# Fitting a nanobody to a LytTR family regulator

A surface that mixes hydrophobic, polar and charged side chains poses a chemical problem: a binder must cover the oily groups while replacing the water it strips from the polar ones. The site considered here, on strands and loops of a LytTR family transcriptional regulator from Chitinophagaceae, was such a surface. Computation, rather than experiment, supplied every structure and binding outcome below.

Target sequence: MFTANQHFFAMSDIKKTYLFIKSDYKLIKINLSEVLYLSGLKDYTQIYLKGKASPLTTLQNLKEFETKLPKDDFVRVHRSYIVAMEQVDYISRNEITIGTNHIPIGNSFRAGLDEVIQKNS

Starting nanobody: QVQLVESGGGLVQPGGSLRLSCAASGITGDIQYMGWYRQAPGKQRELVARSFDGGDTYYADSVKGRFTISRDNDKSTVYLQMNSLKPEDTAVYYCNIRYIDLARINFYDSWGQGTQVTVSS

The two are predicted to dock like this:
């Protein structure tokens, strides 16, 4: 079946590059290359975007975003934070710096972060 | 209406200590983080210390080992214990709280009016 050939190439070479996010009763398209980081509290997530003063707020928790976002490109580093690894300026012992933002690294998230760092070292 | 009231500033000699307090009222949702910024004359406002949801903390390099942020669990109050004070710690110190307002389904930052800390012989 011709679909099998497309499936083979699609599975290995194609990453999700955008998401539609419900915010303010609209579906908003976000380009994943423009995402700096996500912060969450309970069932709500804020998505911080390059060049935007205000983040988008959506009714969706960070665990749901973990399943939707490309693995290893977006890493959960704290109970309340997912970071875009492409946007990281530097990582110190207890925090990640993205621009002027200081994002904590939670103890239980350290191993997963270290694995991604190691893959890219 | 969210209100933040700082106290505990003052004039102190080098090597001295002060304890800043920030009492918050009117917060109806969950708090993502609480912290302290400072602004010295002619300088930009800088983050000094932050207590994140879950108990993780951030400290600026210039204050590590000398300053300790803490919370009062029975009150919406955050503290900054400042030990071994130096003239370069002279600044107006601002309390900041980031919280979700569930009625508006958004995150907000609230700021105090600031309290002066002066370290001088």

Numbering runs sequentially along each chain, without an antibody scheme. Initially, the nanobody's CDR1 loop met target Leu41 and Lys42, and CDR3 covered target Leu41, Tyr44, Gln46, Tyr48 and Thr57. CDR2 faced target His78, Arg79, Tyr81, Glu95, His102 and Pro104.

## Ile100Leu

Once Ile100Leu was made in CDR3, the binder was predicted to grip the target far more tightly than the starting design. Isoleucine had touched target Leu41 and Tyr44, whereas leucine touched only Tyr44, and binder Gln32 gained a hydrogen bond to target Gln46. Moving the side chain's branch away from the backbone may have eased the fit, although the contacts hardly explained so large a gain. The change was kept.

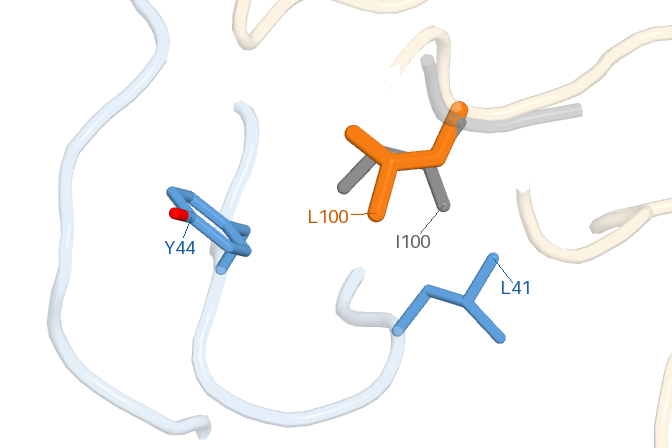
Ile100Leu beside target Leu41 and Tyr44, with the old side chain gray, the new one orange and target residues blue. Dashes in these pictures mark polar contacts in a single prediction; some don't hold up in repeat predictions, and the text doesn't count them.

## Asp30Ile and Asp53Leu

In terms of predicted binding, Asp30Ile with Asp53Leu was a long step backward from the best design so far. Asp30 in CDR1 had formed a salt bridge with target Lys42, and Asp53 in CDR2 another with target Arg79. Hydrocarbon side chains could supply neither, but the mutant could not be placed reliably, and the blame could not be divided.

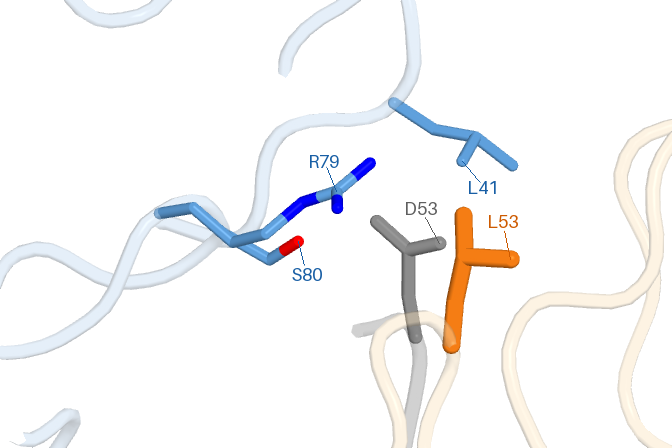
Asp53Leu with target Leu41, Arg79 and Ser80.

## Tyr58Asp

The binder with Tyr58Asp was predicted to underperform the best design so far. This CDR2 tyrosine had rested against target Glu95 and His102. Aspartate touched target Pro104 instead and brought its negative charge near that of Glu95. Losing the ring's packing, perhaps aggravated by repulsion, seemed to outweigh new contacts elsewhere.

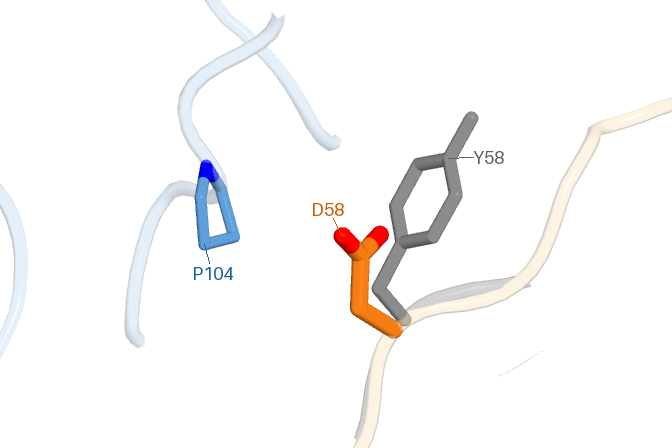
Tyr58Asp near target Pro104, with the old binder laid onto the new pose.

## Asp56Met

For Asp56Met in CDR2, computed binding was much lower. Aspartate had hydrogen-bonded to target His78, whereas methionine only leaned on target Pro104. Binder Asp53 also lost its hydrogen bond to target Ser80, suggesting that hydrophobic contact was a poor substitute for this polar network.

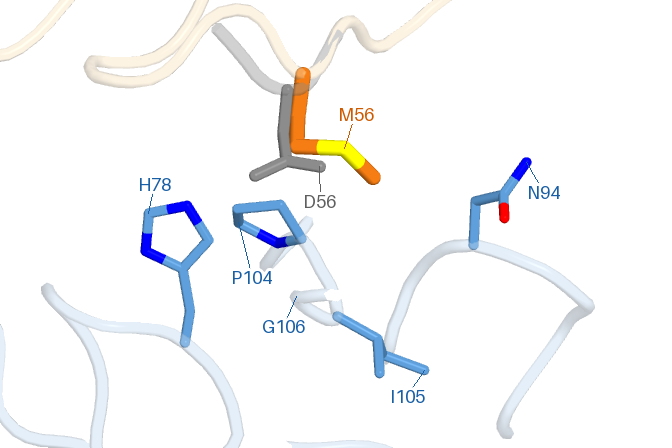
Asp56Met among target His78, Asn94, Pro104, Ile105 and Gly106.

## Tyr33Lys and Phe107Leu

The mutant with Tyr33Lys and Phe107Leu was expected to bind far less avidly than the best design so far. Tyr33 in CDR1 had only grazed target Tyr81, while Phe107 in CDR3 had nestled among target Leu41, Tyr44, Gln46 and Thr57. No dependable complex emerged. Removing the well-packed phenyl ring was a plausible cause, but the added charge could also have mattered.

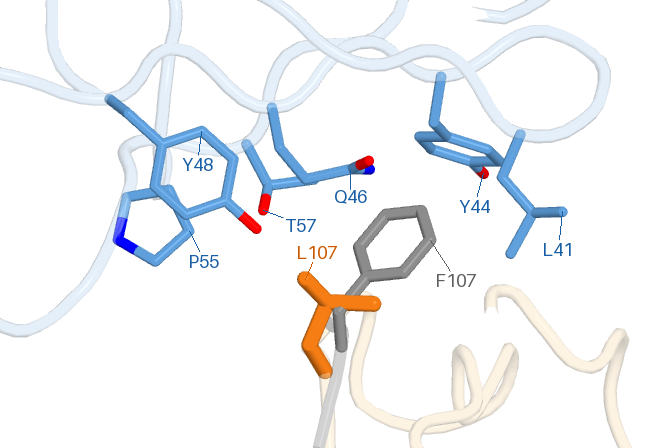
Phe107Leu with surrounding target residues, including Leu41, Tyr44, Gln46 and Thr57.

## Asp30Pro

With Asp30Pro in place, the modelled grip was about as tight as that of the best design so far. Proline still lay against target Leu41 and Lys42 but gave up the salt bridge, and binder Gln32 lost its hydrogen bond to target Gln46. The charge at position 30 therefore appeared dispensable. The change was not adopted.

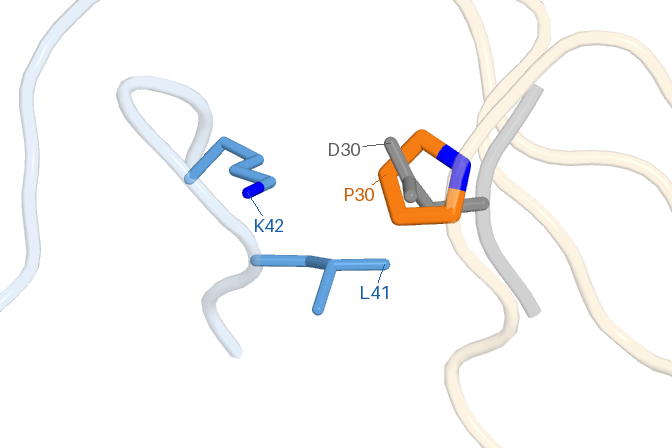
Asp30Pro beside target Leu41 and Lys42.

## Gln32Leu and Ile105Pro

Gln32Leu with Ile105Pro was an improvement in predicted binding over the best design so far. In CDR1, glutamine's hydrogen bonds to target Ser39 and Gln46 gave way to leucine's hydrophobic contact with target Leu41 and Tyr81. In CDR3, proline preserved isoleucine's contact with target Tyr44, and binder Leu100 now also reached target Leu41 and Lys42. Better burial, a stiffer loop or both could have helped. The changes were carried forward together.

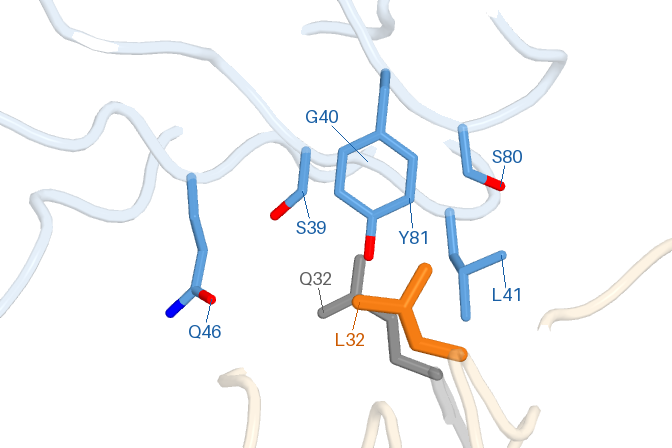
Gln32Leu with nearby target residues, including Ser39, Leu41, Gln46 and Tyr81.

## Asp53Ala

The binder with Asp53Ala fell short of the best design so far in computed binding. Alanine kept the hydrogen bond from its backbone to target His78, but lost the salt bridge to target Arg79 and the hydrogen bond to target Ser80. This implied that the carboxylate itself contributed.

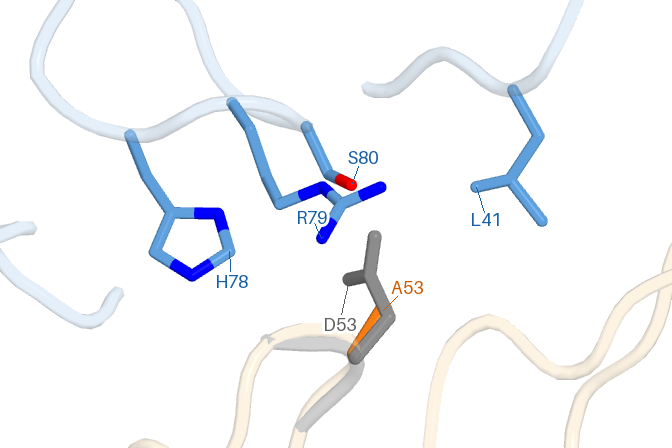
Asp53Ala with target Leu41, His78, Arg79 and Ser80.

## Asp56Asn and Arg98His

For Asp56Asn with Arg98His, predicted binding was higher. Asparagine retained the hydrogen bond to target His78 and added one to the backbone of target Ile105, perhaps because an amide can donate as well as accept. In CDR3, histidine kept arginine's hydrogen bond to target Gln46 but not that to target Tyr48. Neither change could be credited alone, and both were retained.

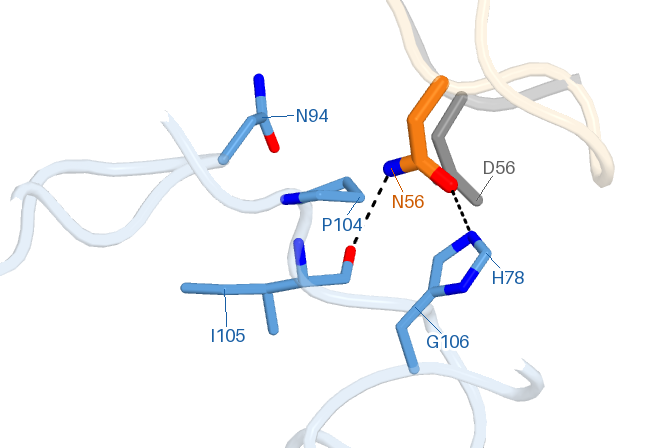
Asp56Asn among target His78, Asn94, Pro104, Ile105 and Gly106.

## Phe107Tyr

The Phe107Tyr mutant was predicted to bind much less avidly than the best design so far. Phenylalanine had fitted against target Gly40, Leu41, Tyr44, Gln46 and Thr57, but with tyrosine the binder's placement became uncertain. The added hydroxyl may have lacked room or a polar partner.

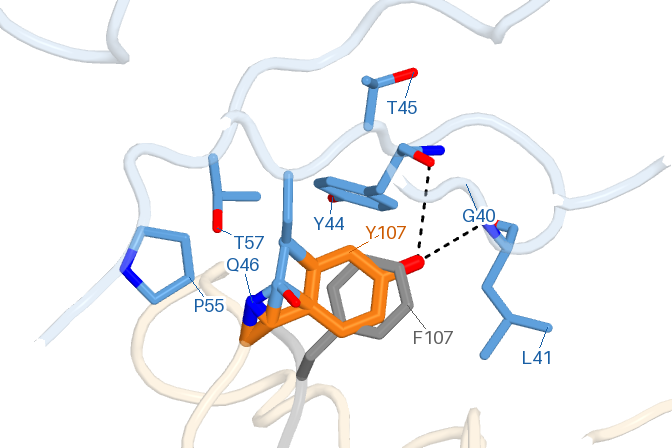
Phe107Tyr with neighboring target residues, including Gly40, Leu41, Tyr44, Gln46 and Thr57.

## Phe52Tyr and Leu100Tyr

Once Phe52Tyr and Leu100Tyr were made, the expected grip was far looser than that of the best design so far. Tyr52 in CDR2 kept phenylalanine's contacts with target Tyr81 and Pro104 and added a hydrogen bond to the backbone of target His102. Binder Tyr100 hydrogen-bonded to target Tyr44 but lost leucine's contacts with target Leu41 and Lys42. The new bonds apparently failed to repay the lost packing, though neither change was tested alone.

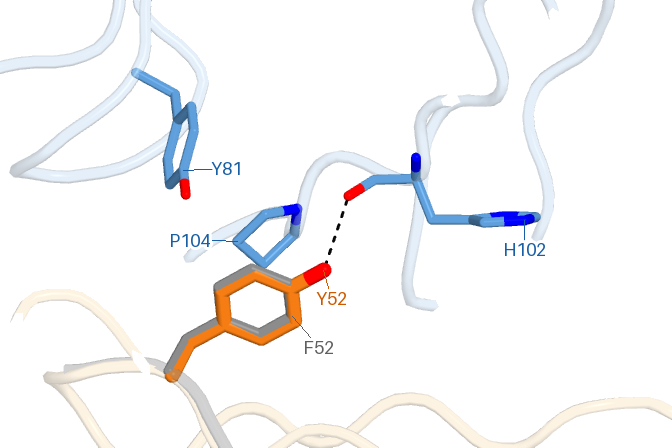
Phe52Tyr beside target Tyr81, His102 and Pro104.

## Ile31Trp and Asp53Lys

In terms of modelled binding, Ile31Trp with Asp53Lys was a large setback. Position 31 in CDR1 merely brushed target Leu41 with either side chain. Lysine lost aspartate's bonds to target His78, Arg79 and Ser80 and put a positive charge near the arginine, making it the likelier, though unproven, cause.

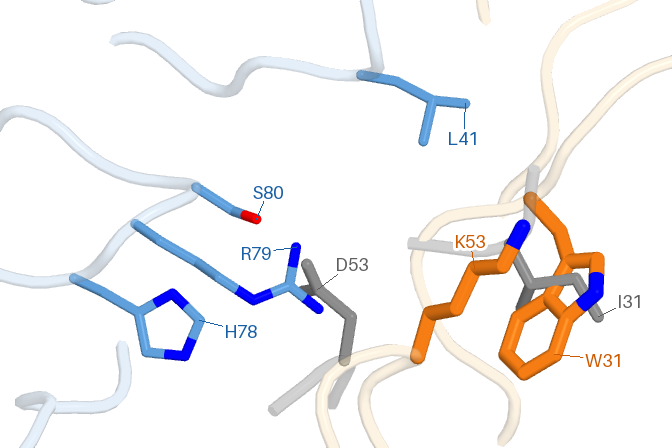
Asp53Lys and Ile31Trp with target Leu41, His78, Arg79 and Ser80.

## Asn106His and Phe107Leu

The binder with Asn106His and Phe107Leu in CDR3 was predicted to trail the best design so far by a wide margin. Histidine still touched target Thr57 but lacked asparagine's hydrogen bond to it. Leucine reached target Leu41 and Gln46, but no longer Gly40, Tyr44 or Thr57. Either loss could have contributed.

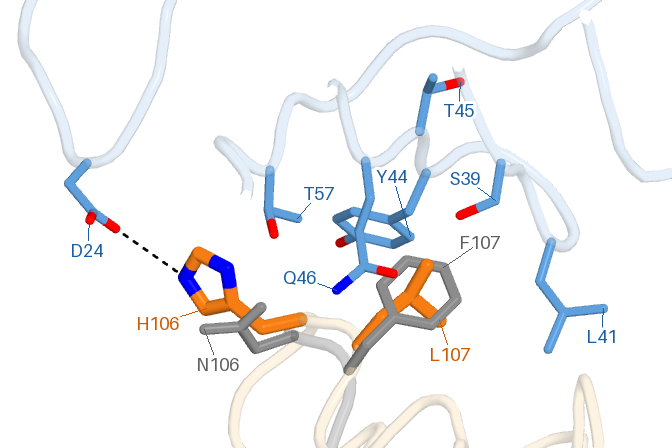
Phe107Leu and Asn106His with target residues including Leu41, Tyr44, Gln46 and Thr57.

## Asp30Tyr and Phe107His

For Asp30Tyr with Phe107His, computed binding was far lower. Binder Asp30 had touched target Lys42, and Phe107 had covered the patch around target Leu41 and Tyr44. A smaller, more polar ring may have suited that patch poorly, but no trustworthy structure resulted, and the bulky tyrosine could not be excluded as a cause.

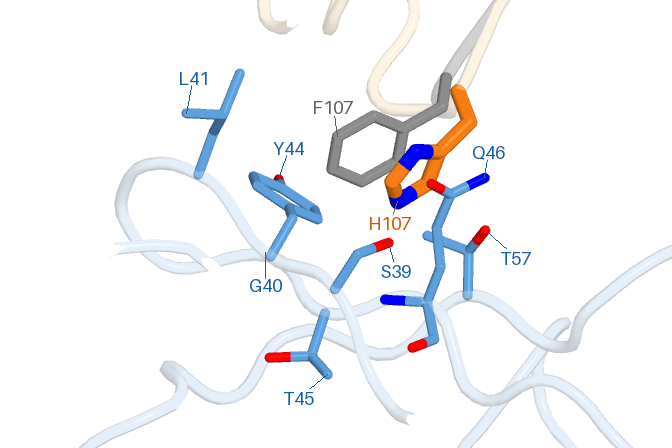
Phe107His near target Leu41, Tyr44, Gln46 and Thr57, with the mutant laid onto the earlier design's pose.

## Leu100Val

The Leu100Val mutant was expected to bind far less avidly than the best design so far. Leucine had spanned target Leu41, Lys42 and Tyr44, whereas the mutant had no convincing binding geometry. Valine, shorter and branched near the backbone like isoleucine, probably could not reproduce that fit.

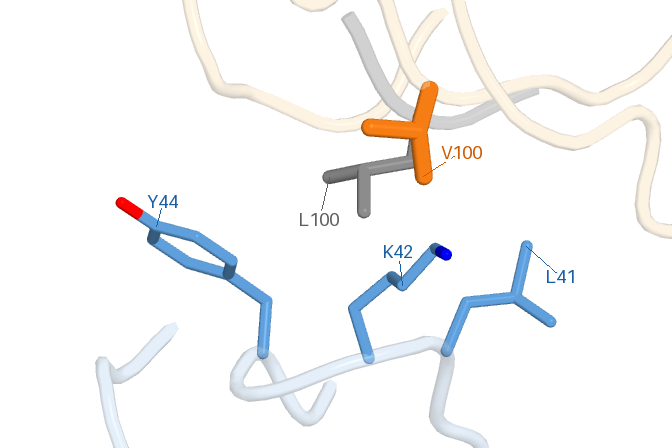
Leu100Val beside target Leu41, Lys42 and Tyr44, with the mutant superposed on the earlier design's pose.

## Leu100Ser

Once Leu100Ser was made, the binder was predicted to hold the target much more loosely than the best design so far. Its orientation was unresolved, but small, polar serine presumably could not replace leucine's hydrophobic contact with target Leu41, Lys42 and Tyr44.

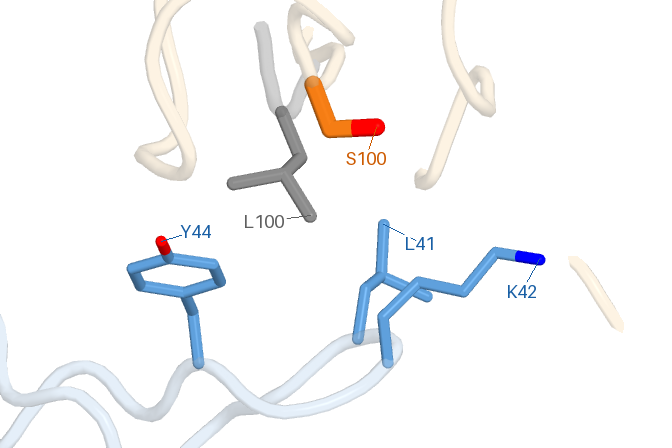
Leu100Ser beside target Leu41, Lys42 and Tyr44, with the mutant overlaid on the earlier design's pose.

## Tyr58Asn

In terms of predicted binding, Tyr58Asn was a step backward. Tyrosine had lain against target Glu95 and His102 and hydrogen-bonded to the latter. Asparagine and binder Arg50 each bonded to the backbone of that histidine, but the packing disappeared. Since neutral asparagine and charged aspartate both fell short, the missing ring was the simplest shared explanation.

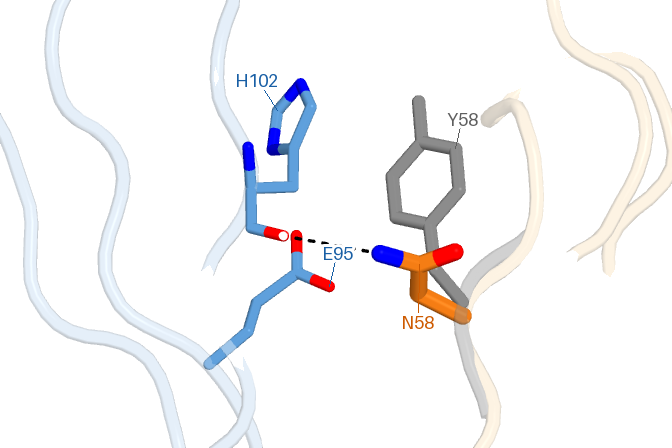
Tyr58Asn beside target Glu95 and His102.

## The resulting design

The best design overall combined Gln32Leu, Asp56Asn, Arg98His, Ile100Leu and Ile105Pro. Its interface was modelled with confidence, and it was predicted to bind far better than the starting nanobody.

Final sequence: QVQLVESGGGLVQPGGSLRLSCAASGITGDILYMGWYRQAPGKQRELVARSFDGGNTYYADSVKGRFTISRDNDKSTVYLQMNSLKPEDTAVYYCNIHYLDLARPNFYDSWGQGTQVTVSS

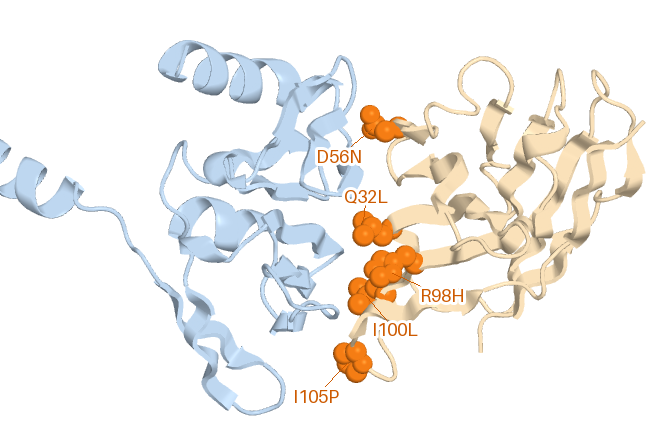
The whole final complex, with the target pale blue, the binder pale orange and side chains that differ from the start as orange spheres.

## What this target wanted from a binder

Around target Leu41 and Tyr44, the predictions favored closely fitted hydrophobic side chains: leucine at binder position 100 and phenylalanine at 107. Isoleucine, valine and serine at 100 were much poorer, as was every mutant that replaced Phe107. Binder Leu32 and Pro105 were favored as a pair.

In CDR2, the predictions favored aspartate at 53 facing target Arg79 and Ser80, a hydrogen-bonding side chain at 56 facing target His78, and tyrosine at 58 against target Glu95 and His102. Binder Asn56 was favored together with His98, while position 30 tolerated proline. The predictions argued against removing or reversing the charge at 53, placing methionine at 56, or trading the packing at 58 or 100 for small polar side chains.